Nanobody edits against a Capnocytophaga hydrolase

The target was a Capnocytophaga hydrolase, possibly a single domain of it: MKRFKWPLLLLVIGALGVACKNKGEALPPTEVQDTPAALSAERLQDSIQKLSDELAEERYFDIRFNEDSRYFFHENGIDDPEEFVRQQLMATNVTKDENHPLISYRPRRNAKFQINKIKLLNHRWVICDFSDGLDWGELLIKMTLNDDKTLSFDVLDQTLYVSEQKP

The starting nanobody, numbered sequentially rather than by an antibody scheme: QVQLQESGGGLVQAGGSLRLSCVASGRTFILQRVVWFRQAPGKERKFVAAINDNIVNYAESVKGRFTISRDNAKNTVHLQMNSLKPEDTAVYYCHSINKITFDEYWGKGTQVTVSS

Computed backbone of the complex, before any changes:
Amino acid sequence: MKRFKWPLLLLVIGALGVACKNKGEALPPTEVQDTPAALSAERLQDSIQKLSDELAEERYFDIRFNEDSRYFFHENGIDDPEEFVRQQLMATNVTKDENHPLISYRPRRNAKFQINKIKLLNHRWVICDFSDGLDWGELLIKMTLNDDKTLSFDVLDQTLYVSEQKP
Amino acid sequence: QVQLQESGGGLVQAGGSLRLSCVASGRTFILQRVVWFRQAPGKERKFVAAINDNIVNYAESVKGRFTISRDNAKNTVHLQMNSLKPEDTAVYYCHSINKITFDEYWGKGTQVTVSS
Repeated sequence: MKRFKWPLLLLVIGALGVACKNKGEALPPTEVQDTPAALSAERLQDSIQKLSDELAEERYFDIRFNEDSRYFFHENGIDDPEEFVRQQLMATNVTKDENHPLISYRPRRNAKFQINKIKLLNHRWVICDFSDGLDWGELLIKMTLNDDKTLSFDVLDQTLYVSEQKP
Repeated sequence: QVQLQESGGGLVQAGGSLRLSCVASGRTFILQRVVWFRQAPGKERKFVAAINDNIVNYAESVKGRFTISRDNAKNTVHLQMNSLKPEDTAVYYCHSINKITFDEYWGKGTQVTVSS
């Protein structure tokens, strides 16, 4: 049971212009005047609002707040989707072949491209970067969960960025 | 602008060790990708080792003897050189690139001399 001490609290909040101060804050709802402290508070509130709006935009596509993706993984017995995907993507780095199985580009010199960091977008798509230490690129990958609970990766697109410096 | 600075070079006997460091001036440029090159007098500059985030790459001639690493807290890249040989004698340069702008940065070099 919540008990508010009620209208006085609401009056204080809703009637900043009717504050008990005996100077200049009488009847009109008081917009905060341009004092140094008031400007600082206004700038801080503007910054908080902007950060809140930016956070809401970031969260819109965040897999942790995507109920369909969370449900998909949970129903398949996967409690940690990001780690599940990361481990299987990183396993593709372990190869004896000259070329990485997912990366169409050839490294310059005696090196191998390796997947580095990943971002799981949802239950269908993951993005990652790769490098051989010298050059780097990015992959856009579609995932399929197989019946044996392994992932198949289909590279939809990839890009390579090269240094001008030649080894 | 960003400037790279190498340190840790010097004179060492064959079989010895040196640790080179590469730092960037200013705090706005993060050393994520660094390539070490070396140049002996009268010779072409040659690749030694590279690091991009946590992925490393070594020239065949230094594999197993040299280790490249990144210290994020100090924004520094190190080249640990063990089991040094006279043929490792050279000026060692670090190189980096801004991954967004593709601006390239070079250090001025540090001398490594390995005596027999």

All structures and binding effects described here were computed, not measured in a laboratory.

The first mutant, R33S+I55E+F102L, probably lowered affinity sharply, according to the model. No reliable binding pose emerged. Binder R33 had hydrogen-bonded to the backbone of target L134, I55 had rested against target Q114, N116, S131 and D132, and F102 against target W136 and Y161. A glutamate near D132 may have been repelled, but no edit was tested alone.

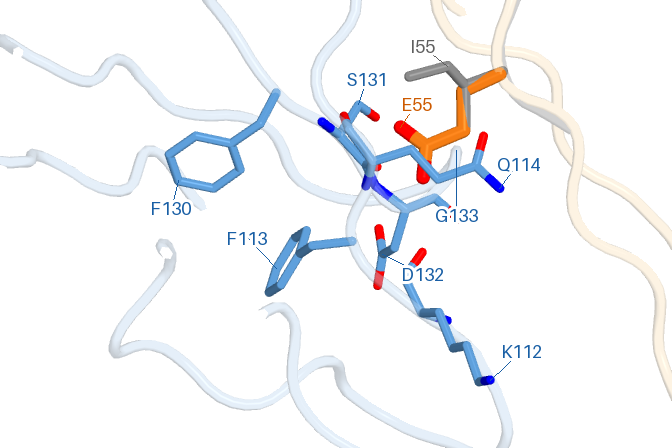
I55E overlaid on the earlier pose near target Q114, S131 and D132, with the old side chain gray, the new one orange and target residues blue. Here and below, any dashes link polar atoms that lie close in one sampled model; the text counts only contacts that most of the models share.

With V56T+F102L in place, the binder was predicted to bind better. In CDR2, T56 grazed target G133 as well as D132, while the smaller L102 in CDR3 kept target Y161 but lost W136. These contacts did not explain the gain. This mutant became the parent sequence.

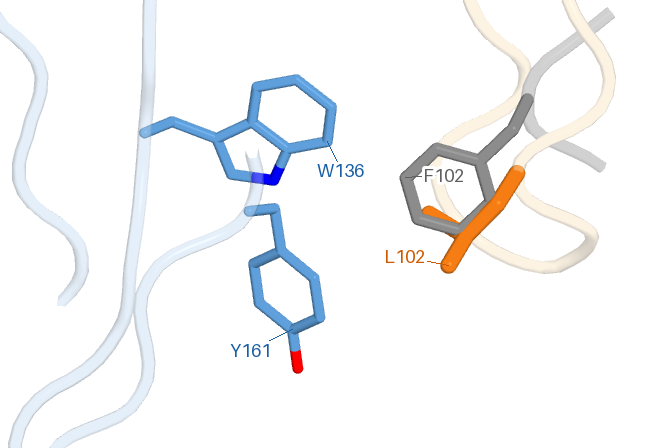
F102L beside target W136 and Y161.

I55L+K99L+L102P greatly weakened predicted binding, leaving no credible pose. The edits reshaped the side chain lying on target N116, S131 and D132, removed the lysine against target W136, and put a backbone-constraining proline by target Y161. Any of them could have been responsible.

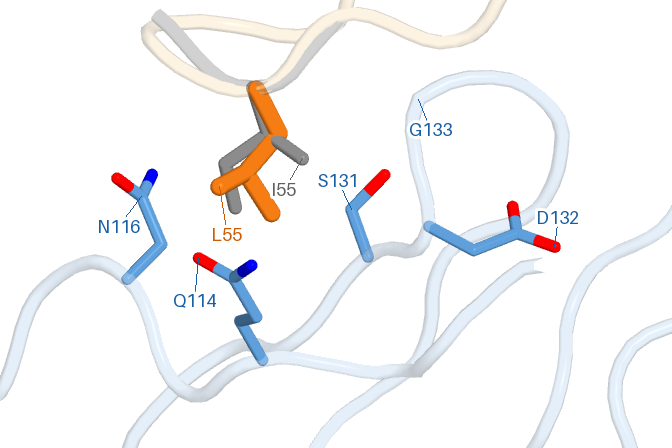
I55L overlaid on the earlier pose near target N116, S131 and D132.

Upon D53N, the modelled complex formed far less readily, and the binder could not be placed reliably. Its D53 had hydrogen-bonded to target N116 and formed a salt bridge with K117. The amide left this CDR2 turn without a negative charge, which it apparently needed near that lysine.

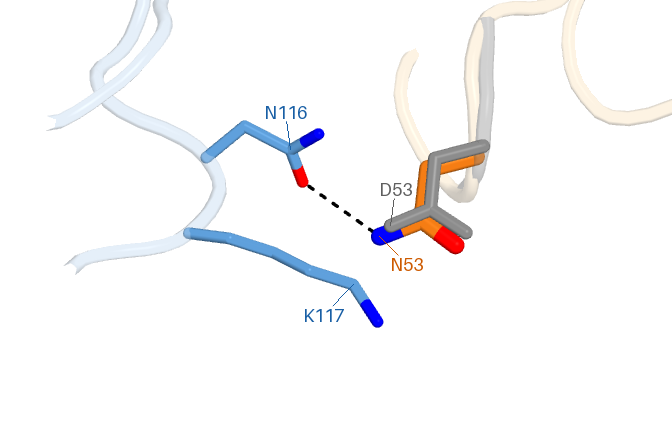
D53N beside target N116 and K117.

T56I+N57S+I97Y probably reduced affinity substantially, with no dependable pose computed. Binder N57 had hydrogen-bonded to the backbone of target D132, which a shorter serine might not reach. Added bulk at binder 56, or at 97 against target W136 and S163, could also have mattered.

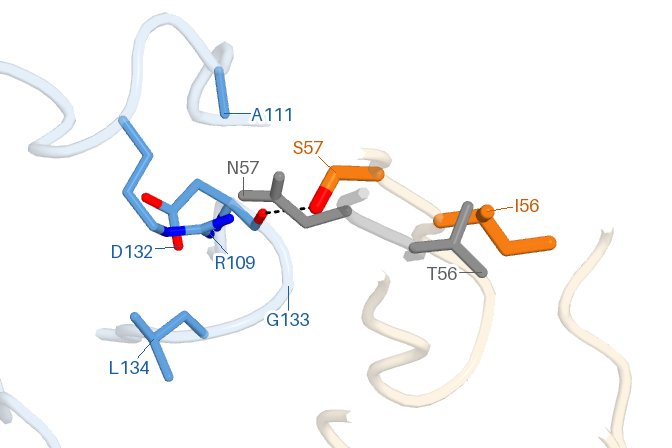
N57S and T56I near target D132, G133 and L134.

Carrying I55V, the binder was expected to bind much worse. Valine still touched target N116, S131 and D132, but binder A50 moved from target L134 to G133, and I97 lost target S163. One carbon fewer may have loosened the fit of CDR2.

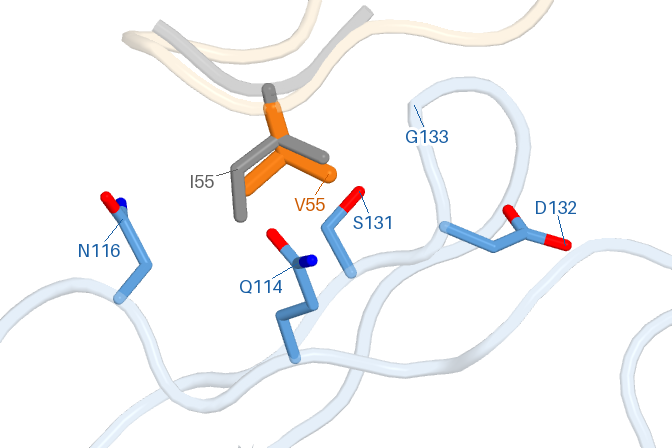
I55V against target N116, S131 and D132.

The computed effect of R33H+N52D was to weaken binding. Binder H33 kept the hydrogen bond to the target L134 backbone, and D52 the one to target S131. Binder K99 gained a salt bridge with target D129, but D53 lost its bonds to target N116 and K117, perhaps because the adjacent aspartates repelled each other.

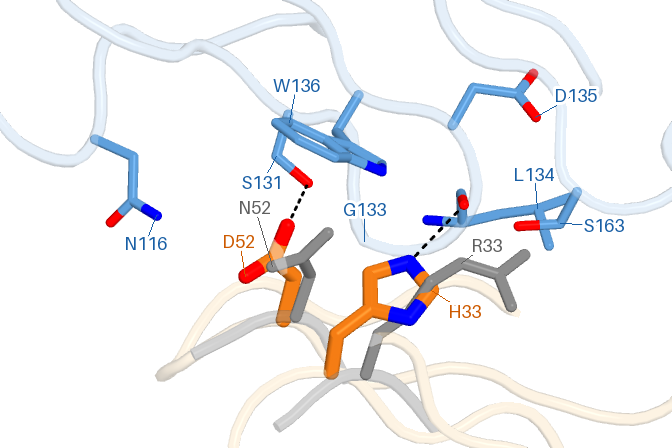
N52D and R33H near target S131, G133 and L134.

After N52D+D53N+I100S, the predicted complex formed more readily. Binder D52 hydrogen-bonded to both target N116 and S131, N53 also bonded to N116, and K99 paired with target D129. S100 made no lasting contact. Moving the turn's single charge from 53 to 52 plausibly suited this polar patch, though S100 may have contributed. All three edits entered the parent sequence.

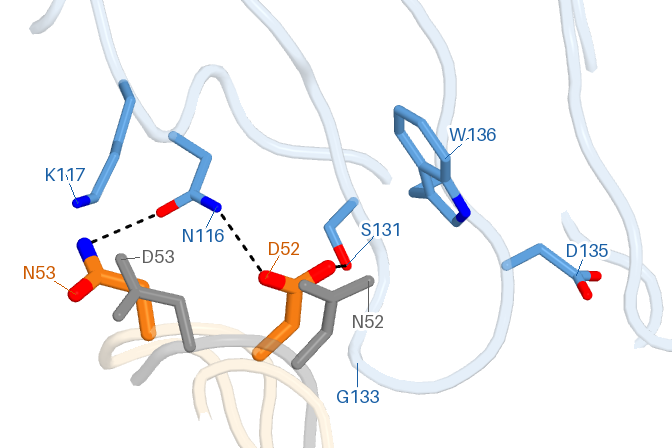
N52D and D53N near target N116, K117 and S131.

R33H alone probably raised affinity in the model. Like arginine, this CDR1 histidine bonded to the target L134 backbone and lay against W136. Binder Q32 gained a hydrogen bond to target K117 and L102 reached target W136, although D52 came close to the like-charged target D129. The compact ring may have let neighbouring residues settle better. H33 joined the parent sequence.

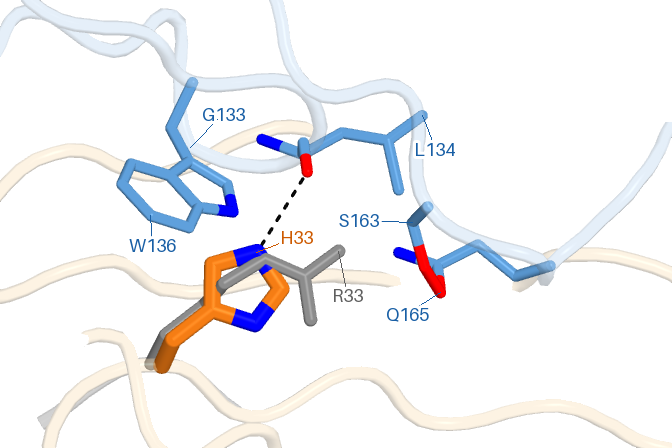
R33H beside target L134 and W136.

With N53D, the binder was predicted to bind worse. Its residue 53 traded the contacts with target N116 for a salt bridge to K117, and Q32 lost its bond to that lysine. Aspartates at both 52 and 53 again appeared to be one too many.

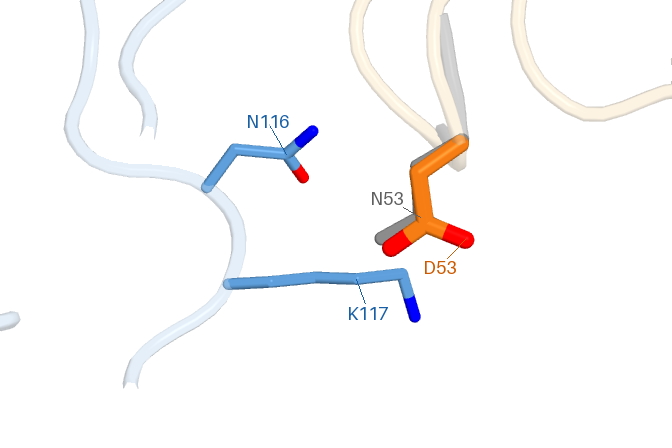
N53D beside target N116 and K117.

V35I+A50S weakened modelled binding considerably. Both binder positions had touched target L134; I35 still did, but S50 shifted to G133. Binder F47 also lost L134, and Q32 lost target K117, despite new contacts from H33, H95 and I97. Extra bulk or polarity probably disturbed the hydrophobic seat around the target's leucine.

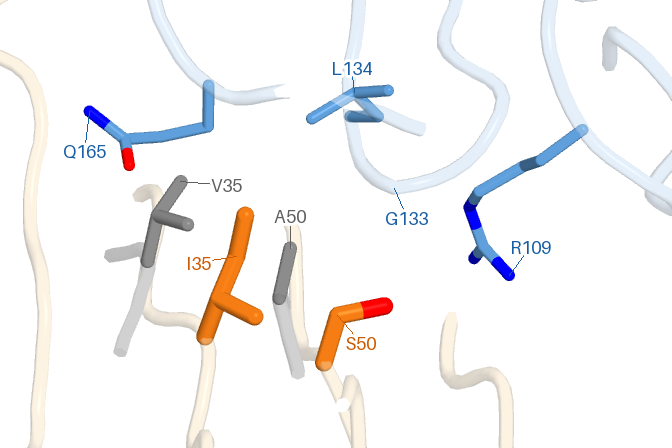
A50S and V35I near target G133 and L134.

Upon N53Y+L102W, the complex was computed to form less readily. Binder Y53 lay against target N116 and K117 without hydrogen-bonding, while W102 touched target W136 and Y161 as leucine had. Binder D52 now held N116 through its backbone instead of its side chain, and Q32 lost K117. The larger rings seemingly did not repay the disturbed polar network.

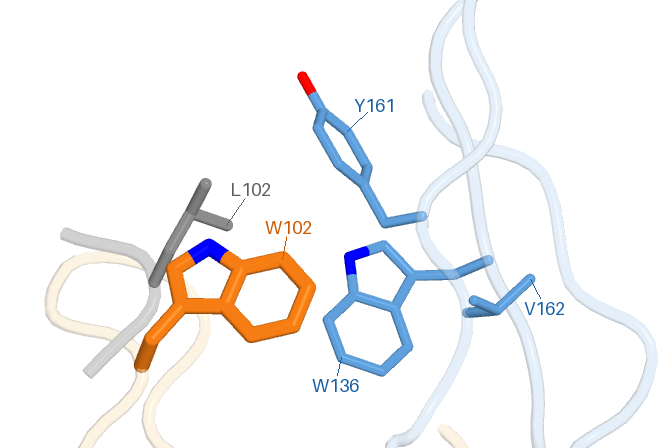
L102W beside target W136 and Y161.

According to the model, T56S probably lowered affinity. Both side chains only brushed target D132 and G133, yet binder Q32 lost its bond to target K117. Local contacts offered no explanation; threonine's branching may have steadied CDR2.

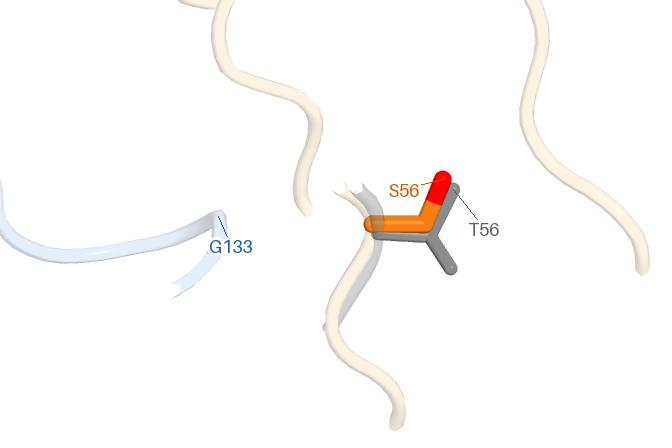
T56S near target G133.

With V35Y+N57H in place, the binder was expected to bind far worse, and no convincing pose was found. Binder V35 had touched target L134, and N57 had bonded to the target D132 backbone while contacting G133 and L134. Either ring could have crowded this target loop.

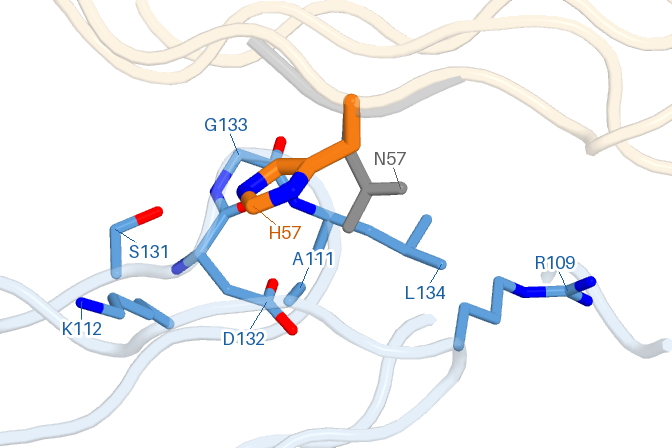
N57H overlaid on the earlier pose near target D132, G133 and L134.

The predicted effect of Q32E+D52N was a large loss of binding. Binder E32 formed a salt bridge with target K117, but N52 kept only the hydrogen bond to target S131, losing N116. Binder L102 also left target W136 and Y161. As with the earlier D53N, neither 52 nor 53 was acidic, and a charge at 32 apparently could not substitute.

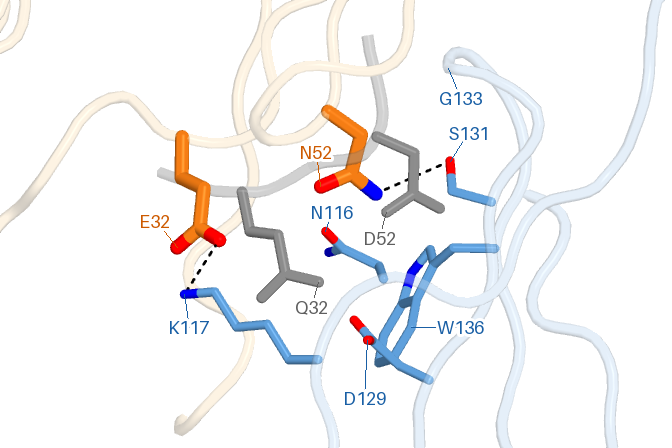
D52N and Q32E near target N116, K117 and S131.

After I97P+E104L, the modelled complex formed much less readily. Binder I97 had lightly touched target W136, and E104 had sat near the like-charged target E164. Neither replacement kept a steady contact, the binder shifted, and L102 lost target Y161. Proline may have distorted CDR3, outweighing any relief of repulsion.

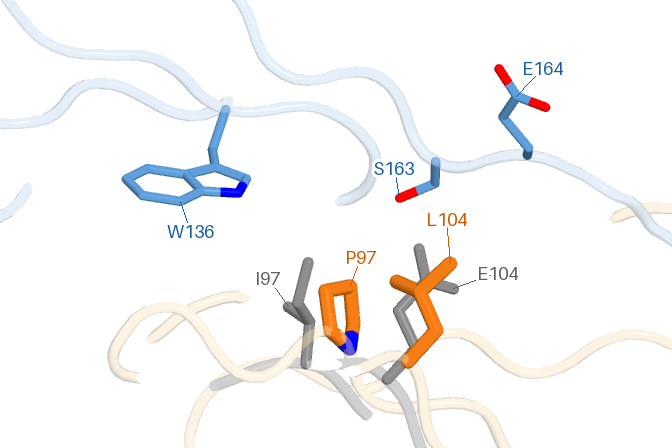
I97P and E104L near target W136, S163 and E164.

D52R probably cut affinity severely, as the model gave no trustworthy pose. Binder D52 had hydrogen-bonded to target N116 and S131 while resting against G133. Arginine was likely too long for that space, and it reversed the turn's charge near target K117.

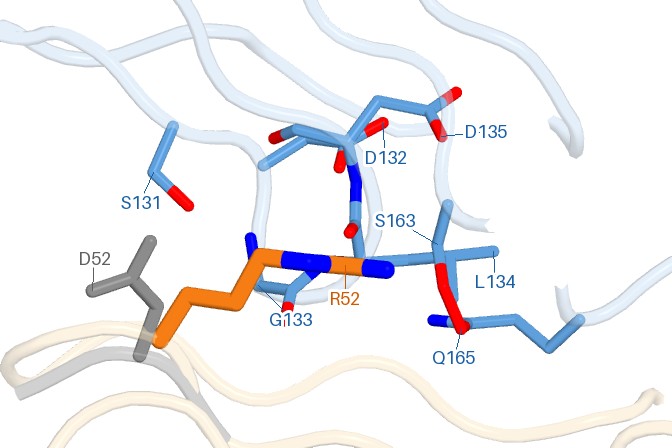
D52R overlaid on the earlier pose near target S131, D132 and G133.

With Q32M+I55V+H95P, the binder was predicted to bind far worse and had no well-defined pose. Methionine gave up the glutamine's hydrogen bond to target K117, and valine shortened the side chain on target N116, S131, D132 and G133. Binder H95 had lacked a steady contact, but proline could have strained the base of CDR3. I55V had already been costly alone.

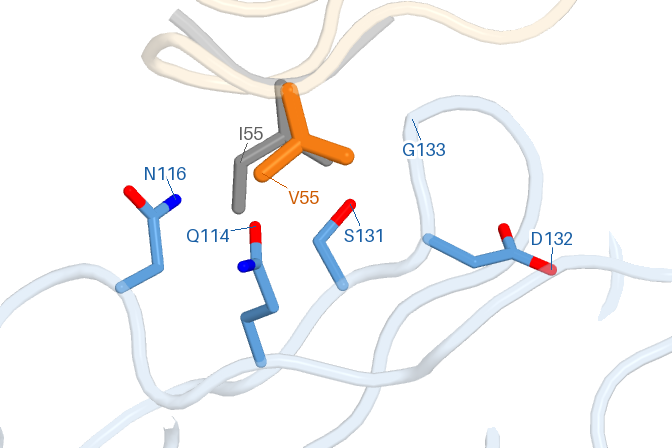
I55V overlaid on the earlier pose near target N116, S131, D132 and G133.

The best design carried R33H+N52D+D53N+V56T+I100S+F102L and was predicted to bind far better than the start, with moderate confidence in its interface: QVQLQESGGGLVQAGGSLRLSCVASGRTFILQHVVWFRQAPGKERKFVAAIDNNITNYAESVKGRFTISRDNAKNTVHLQMNSLKPEDTAVYYCHSINKSTLDEYWGKGTQVTVSS

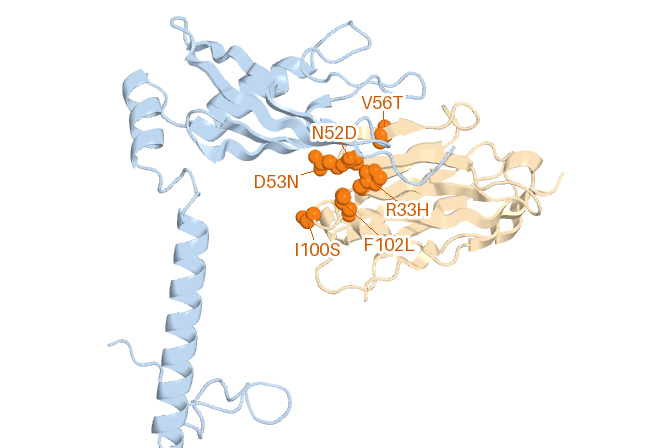
The final complex, with the target pale blue, the binder pale orange and side chains that differ from the start as orange spheres.

The predictions favored a CDR2 closely fitted to target N116 and the S131 to L134 stretch. They preferred exactly one acid at binder positions 52 and 53, best as D52 with N53, hydrogen-bonding to target N116 and S131. Isoleucine at binder 55 beat valine and threonine at 56 beat serine, while N57 held the target D132 backbone. In CDR1, histidine at 33 was preferred to arginine against target L134 and W136, and Q32 supplied a neutral partner for target K117.

The favored design also seated target L134 among binder V35, F47 and A50, paired K99 with target D129, and laid L102 on target W136 and Y161, although these positions were never varied alone. The predictions argued against two acids or none at binder 52 and 53, arginine at 52, and a shorter side chain at 55. Less certainly, since they appeared only in combinations, they discouraged bulk or polarity around target L134, rings at binder 53 or 57, and prolines in CDR3. A new salt bridge to target K117 was not enough to improve predicted binding in either mutant that gained one.